User: The target is the catalytic subunit of molybdopterin synthase from Phycisphaerales: MEQRTEPILDVAMVDGPVSERDASPRPDDAALFRCGAEAVFLGRTRAERCAELGELEALEYDAHREMAEAALSRIASEEAARCGCGFIGVRHAVGPVRLGEASVLVRVMAGHRAEAFDACRAVIDRLKREAPIWKREVWRRDGETAGSWRHDHALEREMDR

The starting minibinder is: MKILEKLSKEFGFDLDFVKSQFETLKSYYDPAEDDEEIYKILKIHLEEFKEKIKSGYSWQNEF

The two are predicted to dock like this:
């Protein structure tokens, strides 16, 4: 029934924080007029306090950029095919992302809301598990930057053999 | 695939992560590329990832 209508994929690693306007499809793209649903996810740096380190100032991201883009593109392609989406956009920051700023954007357009939400969630879940993107924590104590990452049992388990 | 399991254990990365890196490499390089060459590249990347972790970075997880 449906002919091969390839989804639009718009994936990039970028310097600095992302915003909800990133990876926006053109408003006049006729191929996307059949998509009645659009889901947008933004991941932001949350406020955190630690007695030893003070207050979280930023998360600093690093990545193997070409491989991260390739991984995100593969994830987006697979989830678009699985859910029947017309558009998936992904942006992920490299460098510091300060309190309240966004490090990741996922945008999905699909015919209906179930497909849009399903693909959006799946892309987010998979990028966190599969993309070669790392972070470290930058803390500030009494007006001074502490600058050390915090040990996390869950993250150490993933690094453990 | 036994090679991927061996690399997972050797480097201490979750097997699903190692598998996803392998599949990403296959999608990135020419499909005619020999799998043996892809395994060598994968090992180099896993070494780089381990060094990144030693420098104080961690996986991007939900917290």
């Amino acid at each position: 029934m449906e002919q091969r209508t390839e989804p639009i994929l718009d994936v990039a690693m970028v310097d600095g924080p992302v915003s909800e306007r990133d990876a926006s499809p053109r408003p006049d793209d006729a191929a996307l007029f059949r998509c009645g649903a659009e889901a947008v996810f933004l991941g932001r740096t949350r406020a955190e306090r630690c007695a030893e380190l003070g207050e979280l100032e930023a998360l600093e991201y690093d990545a193997h950029r070409e491989m991260a883009e390739a991984a995100l593109s593969r994830i987006a392609s697979e989830e678009a095919a699985r859910c029947g989406c017309g558009f998936i956009g992904v942006r992920h920051a490299v460098g510091p992302v300060r309190l309240g700023e966004a490090s990741v954007l996922v945008r999905v357009m699909a015919g209906h809301r179930a497909e849009a939400f399903d693909a959006c969630r799946a892309v987010i879940d998979r990028l966190k598990r599969e993309a070669p993107i790392w972070k470290r924590e930058v803390w500030r104590r009494d007006g001074e930057t502490a600058g050390s990452w915090r040990h996390d049992h869950a993250l150490e388990r993933e690094m453990d053999r | 695939m036994k090679i991927l399991e061996k690399l997972s254990k050797e480097f201490g990365f979750d097997l699903d992560f190692v598998k996803s890196q392998f599949e990403t490499l296959k999608s990135y390089y020419d499909p005619a590329e020999d799998d043996e060459e892809i395994y060598k590249i994968l090992k180099i990347h896993l070494e780089e990832f381990k060094e990144k972790i030693k420098s104080g970075y961690s996986w991007q997880n939900e917290f």

Where do they meet?

Reply: The binder's second helix lies against the target's helical Met67, Ala70 and Arg74 and reaches Glu130. Its third helix and the following loop meet the target's Asp62, Pro132 and the strand around Trp134. All structures and effects described here come from computer prediction, not measurement.

User: The binder's Lys52 forms a salt bridge with the target's Asp62, and its loop residue Tyr57 lies against Asp62 and Trp134 through Arg136. What about histidine in place of Lys52 and leucine in place of Tyr57?

Reply: The pair is predicted to be harmless, without improving on the start, which remains the current lead. The binder docks differently, with His52 hydrogen-bonding to Asp62 and Leu57 touching the target's Trp149, so neither change is easy to judge.

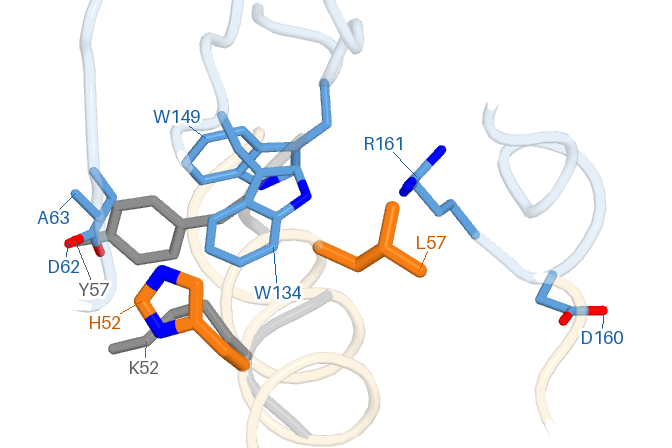
Histidine at 52 and leucine at 57 near the target's Asp62, Trp134 and Trp149, with the old binder overlaid on the new pose (old side chains gray, new orange, target residues blue). These views use one predicted model apiece and draw its polar contacts as dashes; the text goes by what most predictions agree on, which may be fewer bonds.

User: Thr24, in the second helix, touches the target's Met67, Ala70 and Ala71 and hydrogen-bonds to Arg74. And leucine in its place?

Reply: That mutant comes out behind in the prediction. Leucine reaches the target's Pro132, but the binder shifts and several contacts with Arg74 disappear. A small polar residue probably fits better.

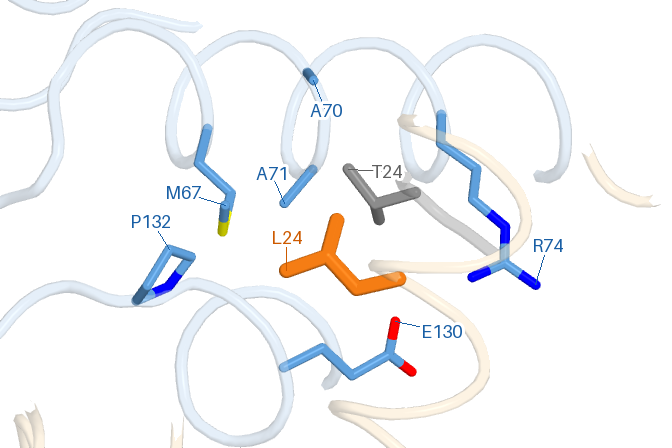
Leucine replacing Thr24 near the target's Met67, Ala71 and Arg74.

User: What about tryptophan in place of Tyr57, against the target's Asp62 and Trp134 strand?

Reply: It is predicted to bind more tightly and becomes the current lead. Tryptophan keeps tyrosine's contacts and adds the target's Glu60 and Tyr61, probably because its broader ring covers more of both strands.

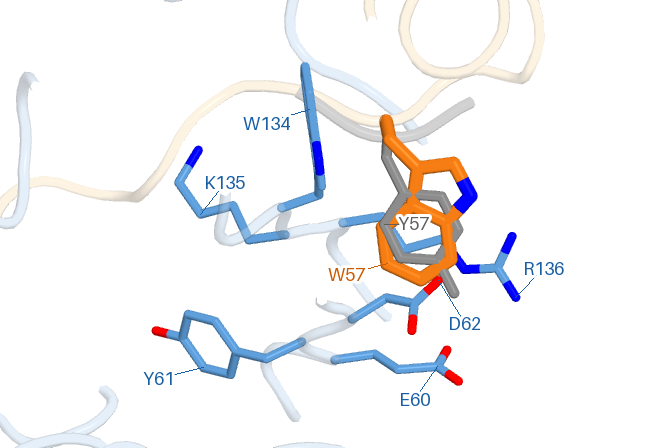
Tryptophan replacing Tyr57 beside the target's Glu60, Tyr61 and Trp134.

User: His45, in the third helix, rests on the target's Met67. How does phenylalanine in its place fare?

Reply: The change is predicted to be harmful. Phenylalanine also reaches the target's Pro132, but the binder's Tyr28 loses Met67 and its Ile53 loses Trp134. The larger ring may disturb the surrounding fit.

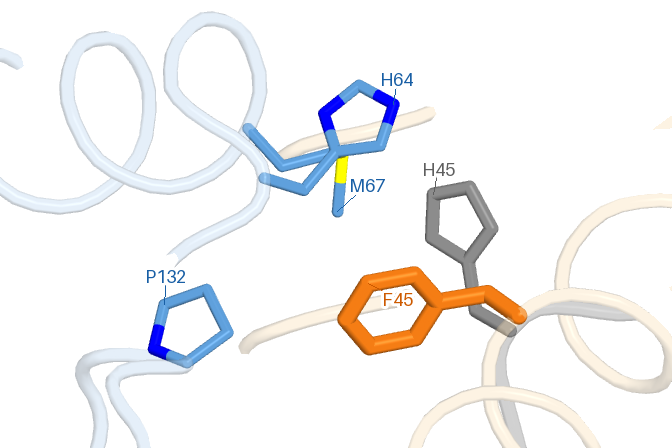
Phenylalanine replacing His45 near the target's Met67 and Pro132.

User: Ser27 grazes the target's Ala70 and Arg74, and Gln60 makes a backbone hydrogen bond with its Ile133. What about isoleucine in place of Ser27 and tryptophan in place of Gln60?

Reply: Together they are predicted to bind worse. Ile27 meets Arg74 and Trp60 spreads over the target's Tyr61, Leu127 and Lys128, while the binder's Trp59 loses hydrogen bonds. The loop may be crowded, but neither change can be blamed individually.

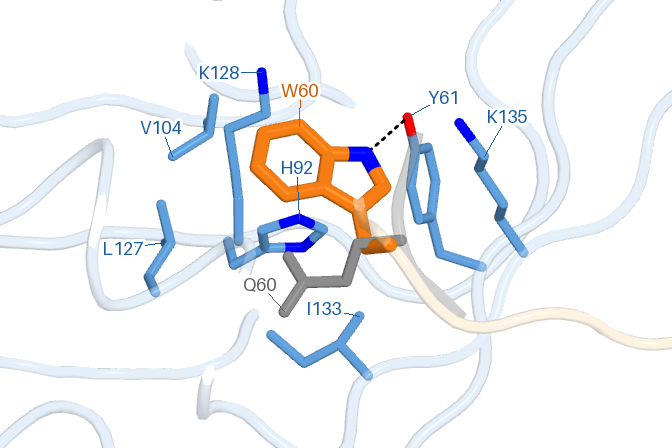
Tryptophan replacing Gln60 among the target's Tyr61, Leu127 and Ile133.

User: The loop's Asn61 only brushes the target's Tyr61, Lys128 and Lys135. And arginine in its place?

Reply: Binding is predicted to be weaker. Arginine merely skims Lys128, and its positive charge may sit poorly near those lysines.

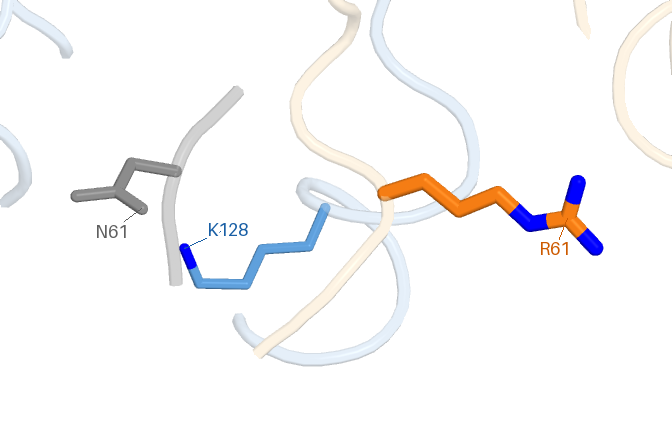
Arginine replacing Asn61 near the target's Lys128, with the old binder overlaid on the new pose.

User: Trp59 hydrogen-bonds to the target's backbone at Lys128 and Arg129 and touches Arg129 through Pro132, Trp134 and Leu155. What does leucine in its place do?

Reply: It comes out ahead in the prediction, so the current lead now carries Trp57 and Leu59. Leucine keeps only Trp134, while the binder's Phe17 regains the target's Glu130. The contacts alone don't explain the gain, though a smaller side chain might let the loop settle.

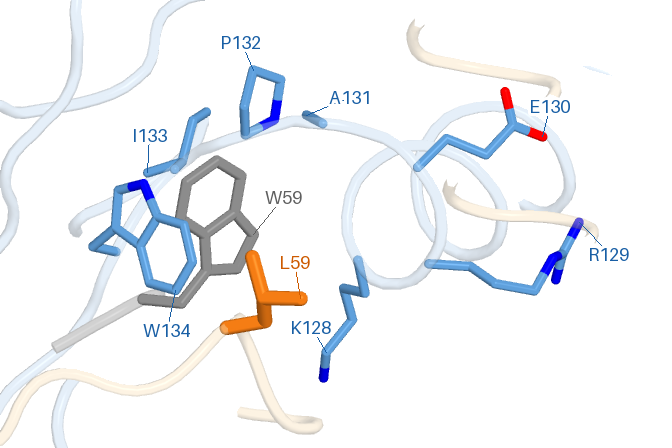
Leucine replacing Trp59 beside the target's Lys128 through Trp134.

User: Phe49, in the third helix, lies against the target's Pro132 and Trp134. What about glutamine in its place?

Reply: This mutant is predicted to bind far more weakly. Glutamine keeps Trp134 but loses Pro132. A polar amide is probably a poor substitute for an aromatic face against those two rings.

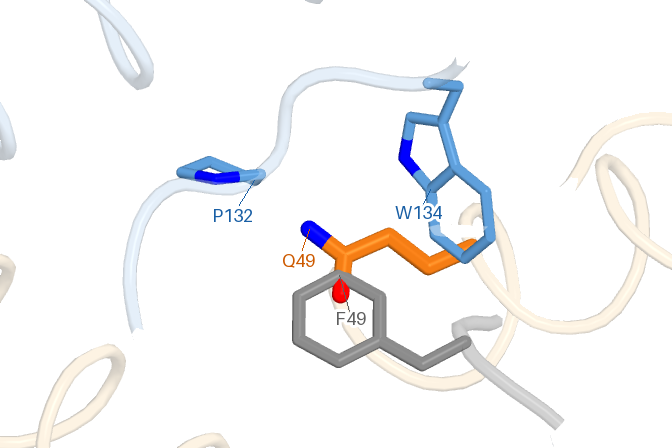
Glutamine replacing Phe49 at the target's Pro132 and Trp134.

User: Gln21 hydrogen-bonds to the backbone of the target's Glu130, and Lys52 pairs with its Asp62. What about leucine in place of Gln21 and arginine in place of Lys52?

Reply: The combination comes out behind in the prediction. Arginine preserves the salt bridge, while leucine trades the hydrogen bond for contact with the target's Met67. That trade may be the cost, although the changes are not separated.

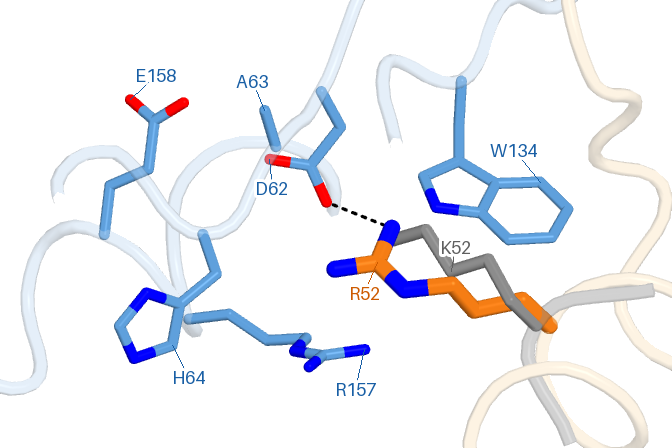
Arginine replacing Lys52 near the target's Asp62 and Trp134.

User: Gln60 now hydrogen-bonds to the target's His92 and touches Lys128 and Ile133. And isoleucine in its place?

Reply: It is predicted to bind about as well, so the current lead stands. Isoleucine loses the His92 bond but gains nonpolar contacts and backbone hydrogen bonds along the target's Ile133 to Lys135, which may compensate.

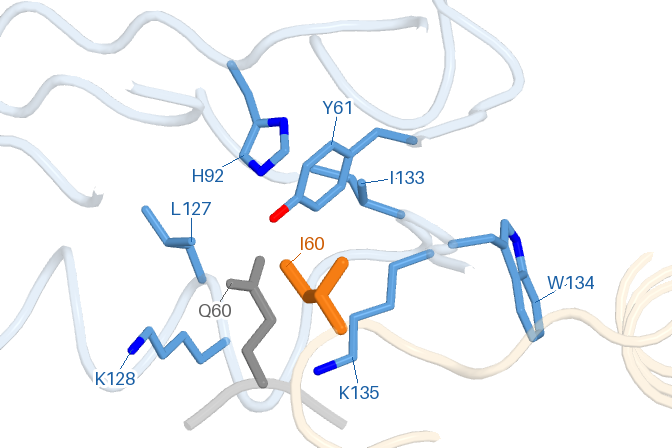
Isoleucine replacing Gln60 near the target's His92 and Ile133.

User: Ser20 hydrogen-bonds to the target's Arg74 and Glu130, while Ser27 hardly reaches Ala70 and Arg74. What about alanine in place of Ser20 and phenylalanine in place of Ser27?

Reply: The pair is predicted to be helpful, and both join the current lead. Ala20 rests on Glu130 without those bonds, and Phe27 covers the target's Ser73 and Arg74. Alanine favors helices and aromatic rings pair well with arginine, so either could contribute.

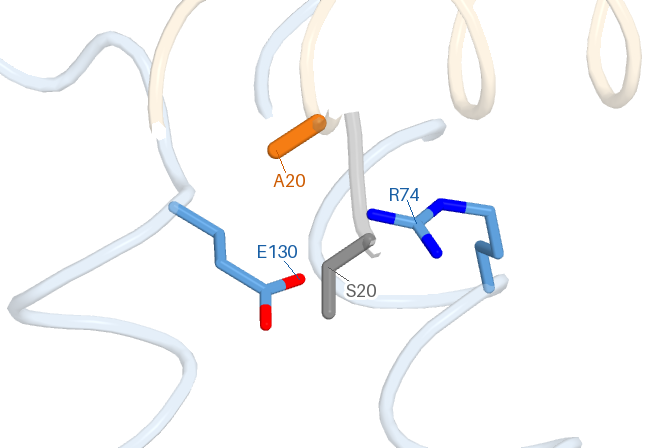
Alanine replacing Ser20 near the target's Arg74 and Glu130.

User: In this lead, Gln60 touches the target's Tyr61 and Ile133 and bonds to His92. How does isoleucine in its place fare here?

Reply: The prediction is essentially unchanged, and glutamine stays. Added contact with the target's Trp134 and Lys135 and a backbone bond to Ile133 seem to offset the lost His92 bond.

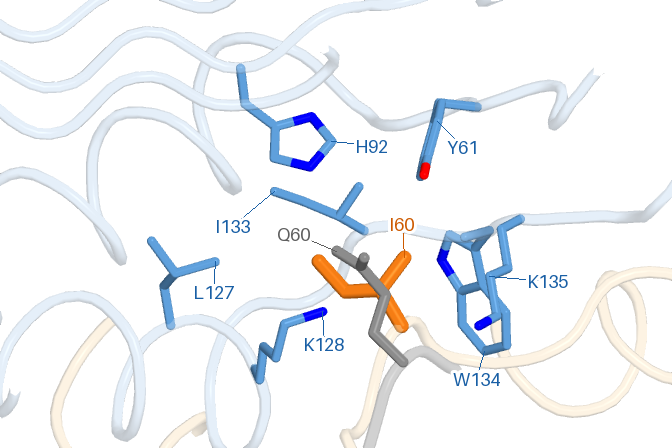
Isoleucine replacing Gln60 beside the target's Tyr61, His92 and Trp134.

User: Phe49 still covers the target's Pro132 and Trp134. And glutamine in its place in this lead?

Reply: It is predicted to bind worse. Glutamine again loses Pro132, and although the binder's Phe13 and Phe17 reach the two target rings, they apparently cannot make up for Phe49.

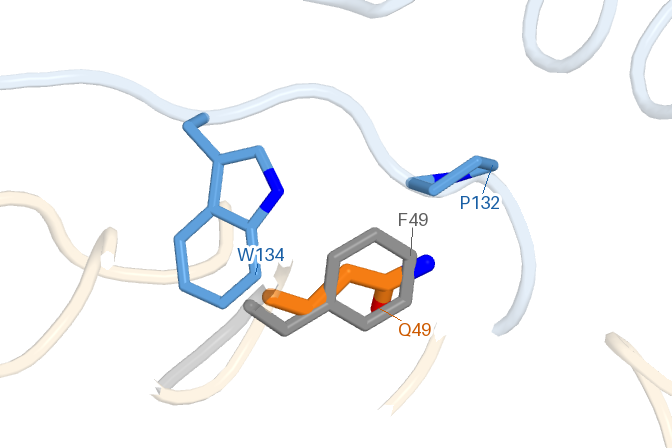
Glutamine replacing Phe49 beside the target's Pro132 and Trp134.

User: The binder's Glu62 just grazes the target's Ala154. What about alanine in its place?

Reply: The change is predicted to be harmless, but no gain, and is not kept. Alanine makes no lasting target contact, suggesting a peripheral position.

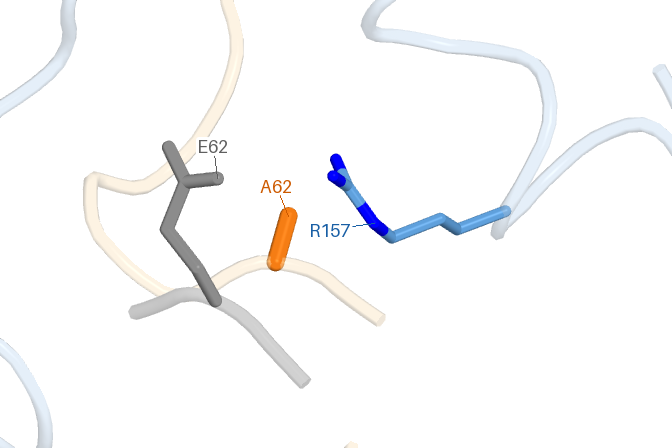
Alanine replacing Glu62 near the target's Arg157, with the old binder overlaid on the new pose.

User: Lys52 pairs with the target's Asp62, and Gln60 with its His92. What about leucine in place of Lys52 and isoleucine in place of Gln60?

Reply: This mutant comes out level with the current lead in the prediction and is set aside. Both polar links go, but Leu52 keeps the target's Trp134 and Ile60 lies along its strand. Since isoleucine alone is neutral, the salt bridge appears dispensable here.

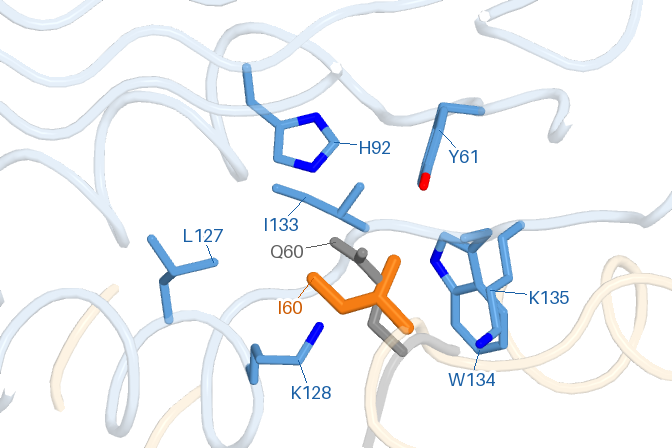
Isoleucine replacing Gln60 among the target's Tyr61, Leu127 and Ile133.

User: In the third helix, Ile53 touches the target's Trp134 and Ser55 skims its Arg136. And alanine in place of each?

Reply: Predicted binding stays about the same, and the current lead is retained. Ala53 only brushes Trp134 and Ala55 the target's Trp149. The binder's Phe13 reaches Trp134, perhaps compensating.

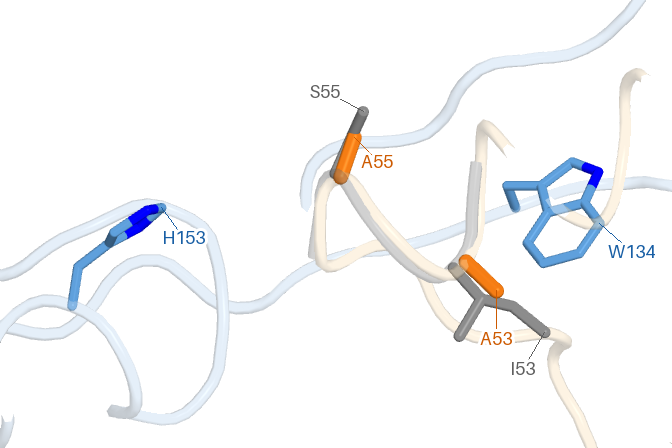
Alanines replacing Ile53 and Ser55 near the target's Trp134 and His153.

User: Which design is best overall?

Reply: The one carrying Ala20, Phe27, Trp57 and Leu59. It is predicted to bind far better than the start, with a confidently modelled interface: MKILEKLSKEFGFDLDFVKAQFETLKFYYDPAEDDEEIYKILKIHLEEFKEKIKSGWSLQNEF

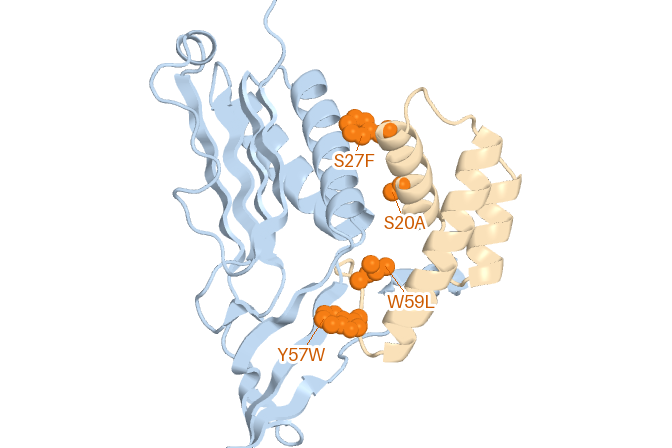
The final complex, with the target pale blue, the binder pale orange and the changed side chains as orange spheres.

User: What does this target want from a binder?

Reply: The predictions favor nonpolar cover around the target's Pro132 and Trp134: phenylalanine at binder position 49, a broad tryptophan at 57 and leucine rather than tryptophan at 59. Against the target's helix, they favor a small hydrogen-bonding threonine at 24, histidine at 45, and alanine at 20 together with phenylalanine at 27. Binder positions 52, 53, 55 and 62 look tolerant, and 60 accepts glutamine or isoleucine.

They argue against glutamine at 49, leucine at 24, phenylalanine at 45 and arginine at 61. The pairings of Ile27 with Trp60 and Leu21 with Arg52 are also disfavored. More contacts alone do not reliably improve predicted binding.